Binder design against a J domain-containing protein

One isoleucine stands out on this target: a greasy side chain on an exposed loop, with an acidic residue close by on either side. The target is a J domain-containing protein from a mollusc, and the sequence may be one domain of it. J domains are best known as partners of Hsp70 chaperones.

Target sequence: MENLYDILGCDQSASHERLKKAYQNLALKYHPDKNTISNTPENHEMFIKINQAWKILSDPTLRSHFDLRWRERGLTQDWPVQDNIDFAEFVPDSIEPEFFSYPCRCGGHYILEPNDLTLHLDIVCCDTCSLCVTVNYPES

The isoleucine is Ile95, and its acidic neighbors are Asp93 and Glu96. Phe99 lies further along the loop, His109 and Ile111 sit on nearby strands, and a helix carrying Arg63, His65, Leu68 and Arg71 forms the other side of the site. The binder is a 64-residue minibinder whose two helices both touch the target.

Starting binder: SEYRELFREFKRELDREYEELLEKKGGSEEVRRELYEQYELELRFLRRFFRFLERRRQEREAQQ

Folding the sequences together gives this model.
């Protein structure tokens, strides 16, 4: 899970307008039409990252979701991890089928919502006992 | 399942309340984060409750 503010070169307290200006400058720098002589995989990858960061940080609700997940990840990354689970082992949730769940030993669940998948959330904790697992996403 | 439908009804009300609070009070990034955290806590409680009910329903049907 990457820090989207670092991708835009901003801090977490940045205003919407500050984020917008940062995005516009970076988008011009890495735009495919601006790299007519050589298109490098690095420039293409960076352009994708910049656009994804802006898509999330420009929406107040998606931004708040990222901010919460980033803080939670920072608080738990040094904690004991119960298990390492491939995303393929998650199943559609019984109440919200667009979400994915994996059962915890305590009877609760590890839940991944669509926005968590977009962020590649790599540490998720049980909704009941707060034990944590890492999540492996397929690269291709 | 009846619990899935009922959950959706409660979630729509929770979503509407969050959107109203965000519109009325969401001028700063700190307040937006706090409103989302409150919404997320209420939503996690709602999900946990309905998952418990659905699990109990499935257990009863499996015992018939």
């Amino acid at each position: 899970m990457e820090n989207l503010y670092d991708i835009l070169g901003c801090d977490q307290s940045a205003s919407h307008e500050r984020l917008k200006k940062a995005y516009q400058n970076l988008a011009l720098k890495y735009h495919p039409d601006k790299n007519t002589i050589s298109n490098t995989p690095e420039n293409h990858e960076m352009f994708i990252k910049i656009n994804q960061a802006w898509k999330i940080l420009s929406d107040p609700t998606l931004r708040s979701h990222f901010d919460l997940r980033w803080r939670e990840r920072g608080l738990t990354q040094d904690w004991p991890v119960q298990d390492n689970i491939d995303f393929a082992e998650f199943v559609p949730d019984s109440i919200e089928p667009e979400f994915f769940s994996y059962p915890c030993r305590c009877g609760g669940h590890y839940i991944l919502e669509p926005n968590d998948l977009t962020l590649h959330l790599d540490i998720v904790c049980c909704d009941t006992c707060s034990l944590c697992v890492t999540v492996n996403y397929p690269e291709s | 399942s009846e619990y899935r439908e009922l959950f959706r009804e409660f979630k729509r009300e929770l979503d509407r309340e969050y959107e109203e609070l965000l519109e009325k009070k969401g001028g700063s990034e700190e307040v937006r984060r706090e409103l989302y955290e409150q919404y997320e806590l209420e939503l996690r409680f709602l999900r946990r409750f309905f998952r418990f009910l659905e699990r109990r329903r499935q257990e009863r049907e499996a015992q018939q």

Structures and outcomes here are all computed, not measured: each binding verdict rests on how a predicted interface scores. Each design below changes the reference, which is the best design so far, and replaces it only if predicted to be better.

1. What does R4M do, replacing a charged side chain on helix 1 with an uncharged one? The design is as likely to bind as the reference, by the model, so the starting binder stays the reference. Arg4 packs on Ile95 and its side chain hydrogen-bonds to the backbone of Ser94. Met4 keeps only the packing. Its flexible, greasy chain probably suits Ile95 well enough to offset the lost bond.

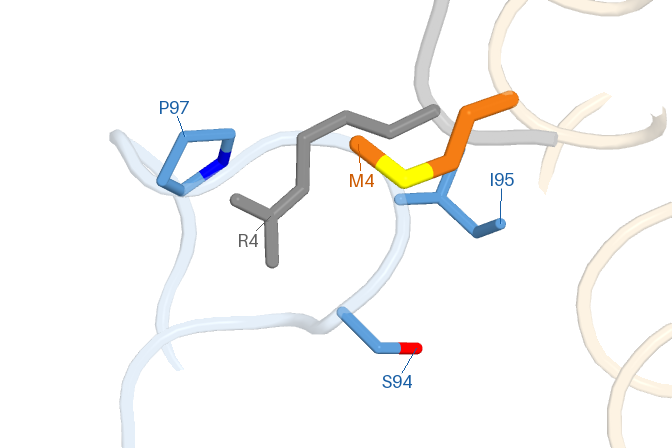
R4M beside Ser94, Ile95 and Pro97, with the old side chain gray, the new one orange and the target's residues blue. These views use one predicted model apiece and draw its polar contacts as dashes; some don't hold up in repeat predictions, and the text doesn't count them.

2. On helix 2, how does R32I fare? The modelled interaction is essentially unchanged, and the reference stays. Arg32 has only slight contact with Pro60 and Ser64, while Ile32 packs on Pro60. A small greasy contact replaces a loose one at the rim, which plausibly matters little either way.

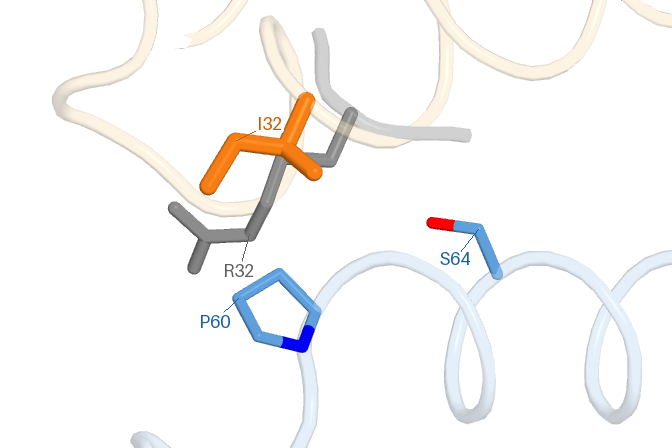
R32I beside Pro60 and Ser64.

3. What does a single added hydroxyl do in F7Y, on helix 1? The modelled interaction gets much stronger, and this design becomes the reference. Phe7 packs on Ile95 and Glu96. Tyr7 keeps both contacts and adds a hydrogen bond to Glu96. The likely reason is that the ring still covers the isoleucine while the hydroxyl gives the neighboring acid a polar partner.

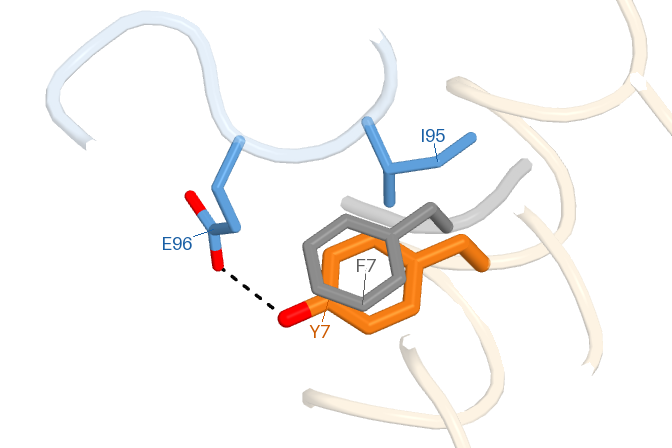
F7Y beside Ile95 and Glu96.

4. Can helix 2 take Y36R, R47N and R55K together? This is a far poorer predicted binder, and the reference stays. Tyr36 packs on Ser64, His65 and Leu68 and hydrogen-bonds to His65; Arg47 packs on Glu96 and Phe99 and pairs with Glu96; Arg55 only grazes Gly107. The model gives the new design no dependable placement, so its contacts can't be read. Losing the ring at 36 or the charge at 47 could each hurt, but the swaps aren't separated.

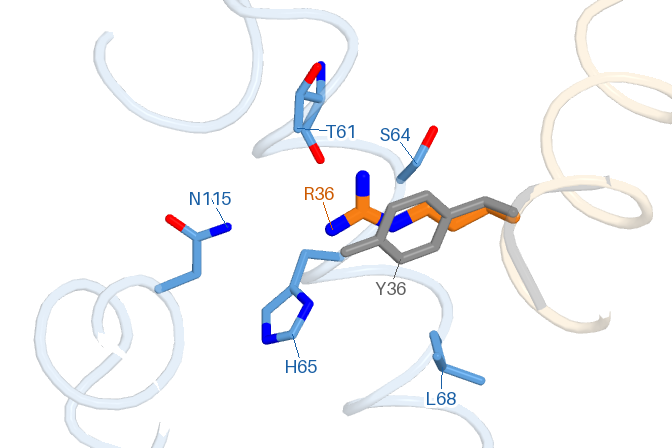
Y36R, laid onto the earlier design's pose, near Thr61, Ser64, His65, Leu68 and Asn115.

5. What about L6M, F50Y and R55E as a set? The design is less likely to bind, by the model, and is set aside. Residue 6 has no steady target contact before or after. Phe50 packs on Ile95, whereas Tyr50 packs on Glu96 and Phe99 and hydrogen-bonds to Glu96. Glu55 packs on Ile95, where Arg55 only grazed Gly107. The whole binder also sits differently, so these local gains don't explain the result, and no one swap can be blamed.

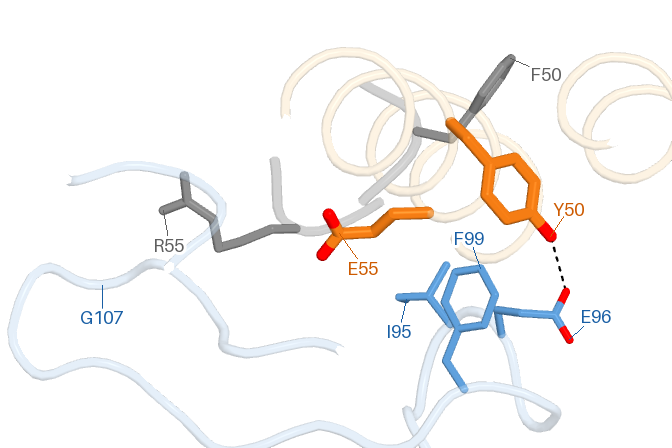
F50Y and R55E near Ile95, Glu96, Phe99 and Gly107.

6. R55E returns, now with R4K and R12E: does the company matter? This design is computed to be far more favorable, and it becomes the reference. Lys4 loses Arg4's hydrogen bond to the backbone of Ser94 and touches the loop only lightly. Residue 12 has no steady contact either way, and Glu55 just grazes His109. The gains lie elsewhere: Leu43 packs on Phe99, Arg44 pairs with Glu113, and Arg47 pairs with Asp93. The swapped residues' own contacts don't explain the improvement, and the three can't be credited separately.

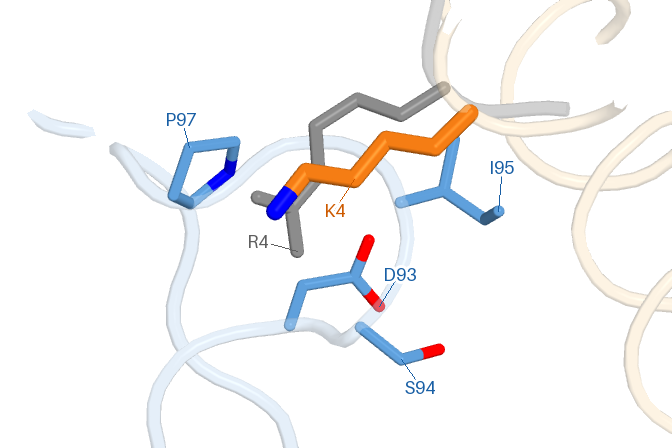
R4K near Asp93, Ser94, Ile95 and Pro97.

7. Is E40D, which keeps the charge but shortens the side chain, a safe swap on helix 2? By the model it is much less likely to bind, and the reference stays. Both residues pack on Leu68. Glu40 has one like-charged neighbor, Glu113; Asp40 lies near both Glu72 and Glu113. Repulsion between acids may contribute. Arg44's salt bridge with Glu113 is also lost, as is Lys11's packing on Glu96.

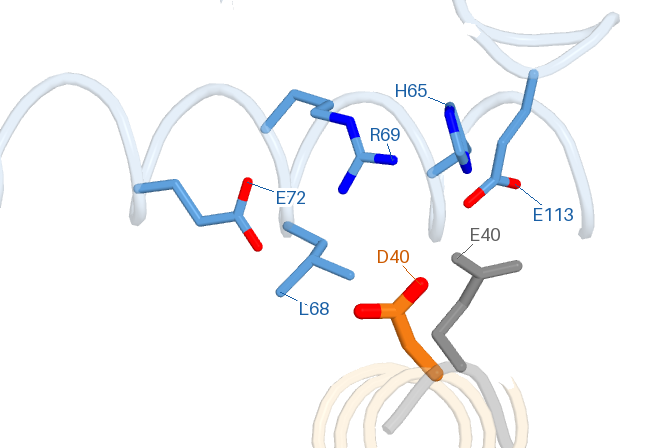
E40D near His65, Leu68, Arg69, Glu72 and Glu113.

8. How do K4R, R33W and R51K do together? The modelled interaction gets weaker, and the reference is kept. Arg4, like Lys4, makes only light loop contacts. Lys51 keeps the salt bridge with Asp93 and the packing on Ile95 and His109, but hydrogen-bonds to Ser94 instead of His109. Arg33 pairs with Asp67 and hydrogen-bonds to the backbone of Gln12; Trp33 merely packs on Asp67 and Arg71. Losing a positive charge opposite Asp67 may be part of the cost, though the swaps aren't isolated.

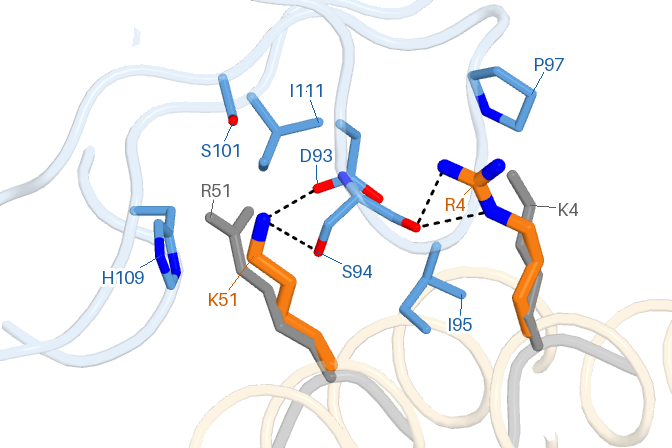
R51K and K4R near Asp93, Ser94, Ile95, Pro97, Ser101, His109 and Ile111.

9. Does K11M, on helix 1, hold its place beside the loop? It is a poorer predicted binder, and the reference stands. Lys11 packs on Glu96 and forms a salt bridge with it; Met11 scarcely reaches it. An uncharged side chain can't pair with an acid, which is the simplest reading, although Arg44 and Arg47 also lose salt bridges with Glu113 and Asp93.

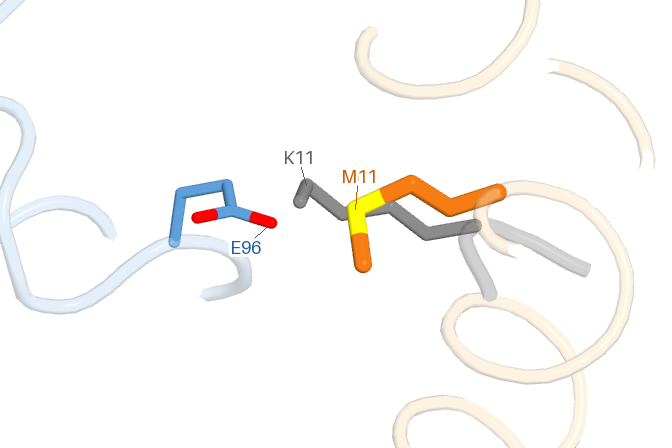
K11M beside Glu96.

10. What if E37W puts a large aromatic ring on helix 2? The prediction barely moves, and the reference stays. Glu37 packs on Leu68 and pairs with Arg71. Trp37 gives up that salt bridge, packs on Asp67, Leu68 and Arg71, and hydrogen-bonds to the backbone of Ser64. Broader packing probably pays for the lost charge pair.

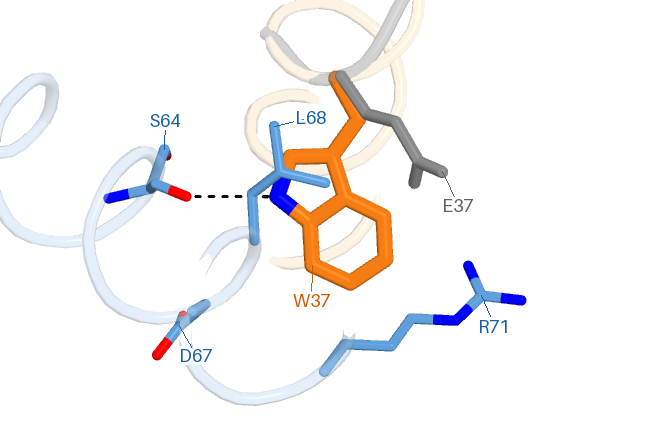
E37W near Ser64, Asp67, Leu68 and Arg71.

11. And E12R, E17I and E55R together, the first and last restoring the starting residues? The modelled interaction gets much weaker, so the reference holds. Residues 12 and 17 have no steady target contact before or after. Arg55 actually gains, packing on Gly107 and hydrogen-bonding to its backbone. Elsewhere, Lys11 no longer packs on Glu96, and Arg33 loses its bond to the backbone of Gln12. The contacts don't show which swap is responsible.

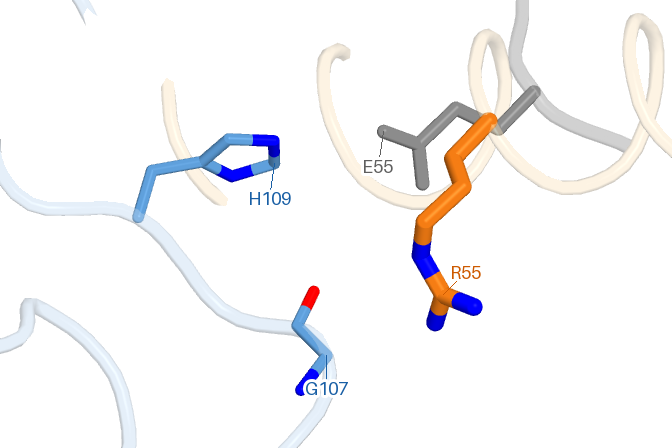
E55R near Gly107 and His109.

12. Can Y7Q keep a polar group but do without the ring? It is computed to be far less favorable, and the reference is unchanged. Tyr7 packs on Ile95 and Glu96 and hydrogen-bonds to Glu96. With Gln7 the model finds no pose to trust. Phe7 managed without the hydroxyl, if less well, so the aromatic ring seems to be the essential part.

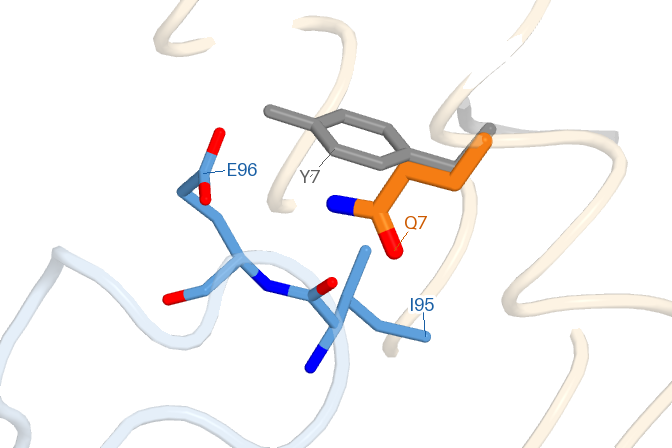
Y7Q, laid onto the earlier design's pose, near Ile95 and Glu96.

13. Is R47Y a fair trade, a charge for an aromatic ring? The design is more likely to bind, by the model, and becomes the reference. Arg47 packs on Asp93, Ile95, Glu96, Phe99 and Ile111 and pairs with Asp93 and Asp127. Tyr47 keeps all that packing and replaces the salt bridges with a hydrogen bond to Asp93. A ring likely suits this largely greasy patch better, while the hydroxyl still serves the acid. Lys4 now packs on Ile95 and Pro97 as well.

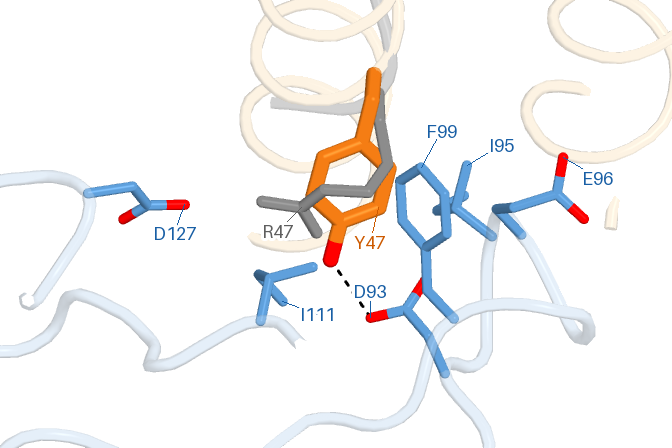
R47Y near Asp93, Ile95, Glu96, Phe99, Ile111 and Asp127.

14. Does another aromatic, R48W, work one residue along? It is a much poorer predicted binder, and the reference stays. Arg48 packs on Asp127 and its side chain hydrogen-bonds to the backbone there. The model can't place the Trp48 design reliably. A bulky, uncharged ring is probably a poor substitute beside an acid.

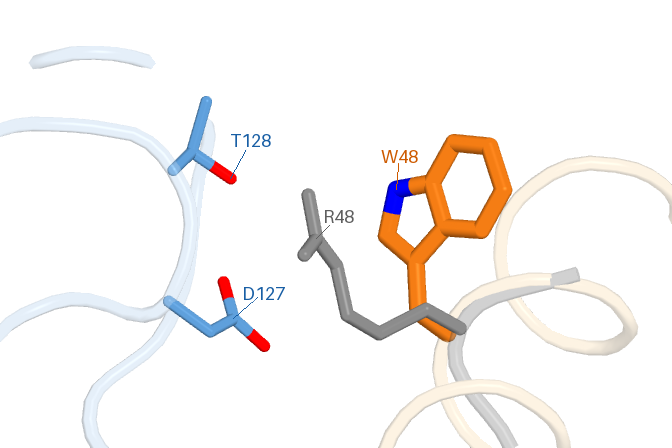
R48W, laid onto the earlier design's pose, near Asp127 and Thr128.

15. What do K4A, Y36F and Y47R do as a group? The modelled interaction gets much weaker, and the reference is kept. Ala4 loses Lys4's packing on Ile95 and Pro97. Phe36 keeps Tyr36's packing but not its hydrogen bond to His65. Arg47 packs only on Phe99 and pairs with Glu113, giving up most of what Tyr47 covered. Each swap removes contacts, so the loss may well be shared, but its division is unknown.

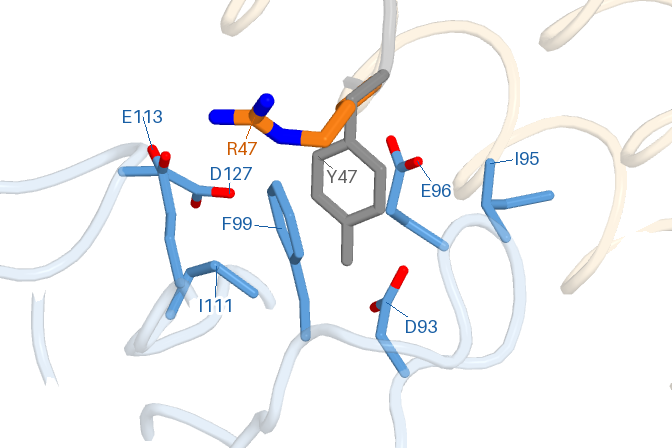
Y47R near Asp93, Ile95, Glu96, Phe99, Ile111, Glu113 and Asp127.

16. Position 40 again: what does the small, neutral side chain of E40S do? The design is predicted to bind about as well as the reference, which remains in place. Glu40 packs on Leu68 and pairs with Arg69, but sits near the like-charged Glu113. Ser40 hardly meets Leu68. Losing the salt bridge may be balanced by relief from that acidic neighbor.

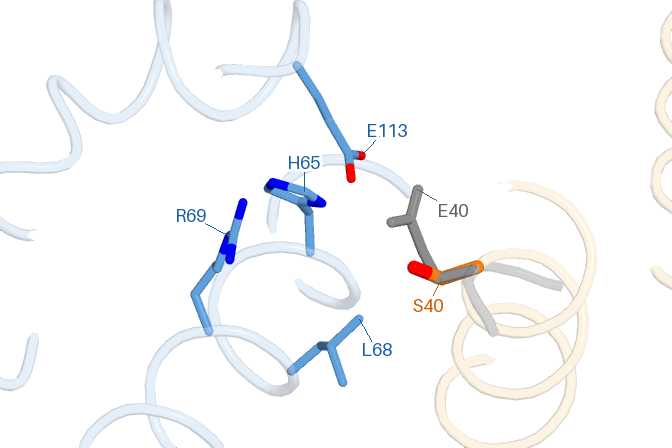
E40S near His65, Leu68, Arg69 and Glu113.

17. Can the polar but neutral side chain of R44N stand in for arginine? By the model it is far less likely to bind, and the reference stays. Arg44 packs on Ile111 and Glu113 and forms a salt bridge with Glu113, despite lying near Arg69. The Asn44 design has no trustworthy pose. Asparagine is shorter and carries no charge to pair with the acid, a probable reason for the drop.

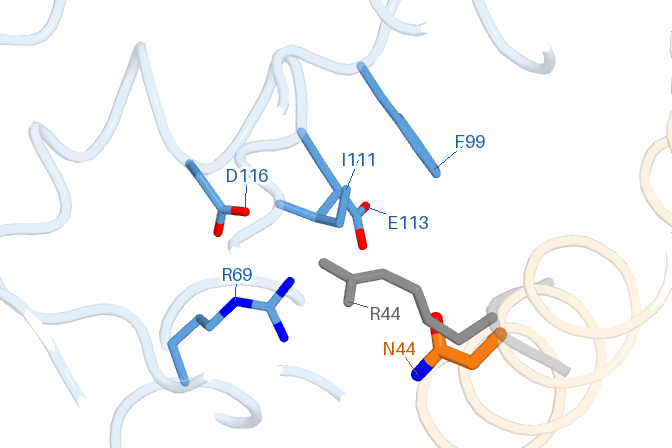
R44N, laid onto the earlier design's pose, near Arg69, Phe99, Ile111, Glu113 and Asp116.

18. And E40M, a greasy side chain at that tolerant position? The computed result is level with the reference, which is kept. Met40 still packs on Leu68 but lacks the salt bridge with Arg69. As with serine, removing the charge takes away both an attraction and a repulsion, which may be why little changes.

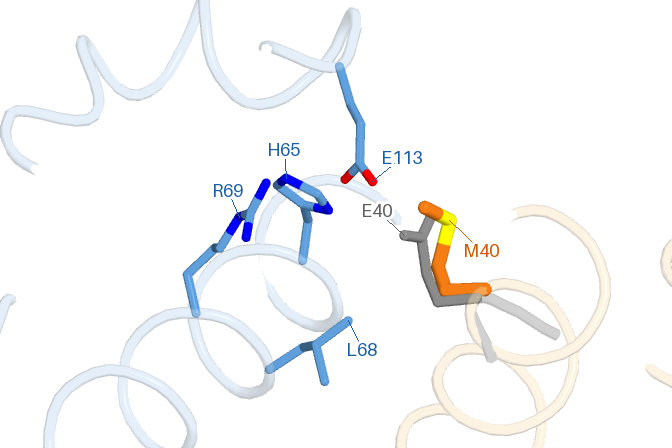
E40M near His65, Leu68, Arg69 and Glu113.

The best design overall is therefore the one from R47Y. It carries F7Y, R4K, R12E, R55E and R47Y, and is a far better predicted binder than the start.

Final binder: SEYKELYREFKEELDREYEELLEKKGGSEEVRRELYEQYELELRFLYRFFRFLEERRQEREAQQ

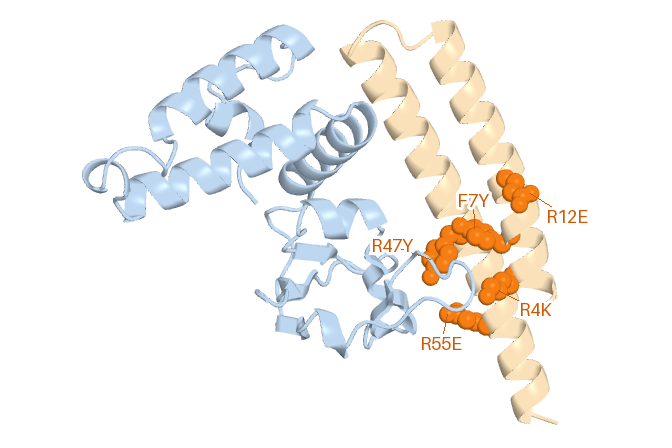
The whole final complex, with the target pale blue, the binder pale orange and the side chains that differ from the start shown as orange spheres.

What does this target want from a binder? Around Ile95, the predictions favor aromatic rings that also carry a hydroxyl. Tyrosine at 7 beats phenylalanine and glutamine, and tyrosine at 47 beats arginine. Next to the acids, they favor positive charge: Lys11 for Glu96, Arg44 for Glu113, and Arg48 at Asp127. Neutral replacements at these three positions all do worse.

Along the target's helix, Tyr36 meets His65 and Leu68, and Arg33 pairs with Asp67. Both look worth keeping, but they changed only in groups, so the evidence is weaker. Position 37 accepts glutamate or tryptophan, and position 32 arginine or isoleucine. Position 40 accepts glutamate, serine or methionine, but not aspartate. Lysine at 4 and glutamate at 12 and 55 arrived together, so their separate value remains open.

The predictions advise against removing the ring at 7, neutralizing the basic residues that face acids, or assuming that an aromatic that helps at 47 will also help at 48. A new local contact is no guarantee either: several designs gain one and are still predicted to bind less well.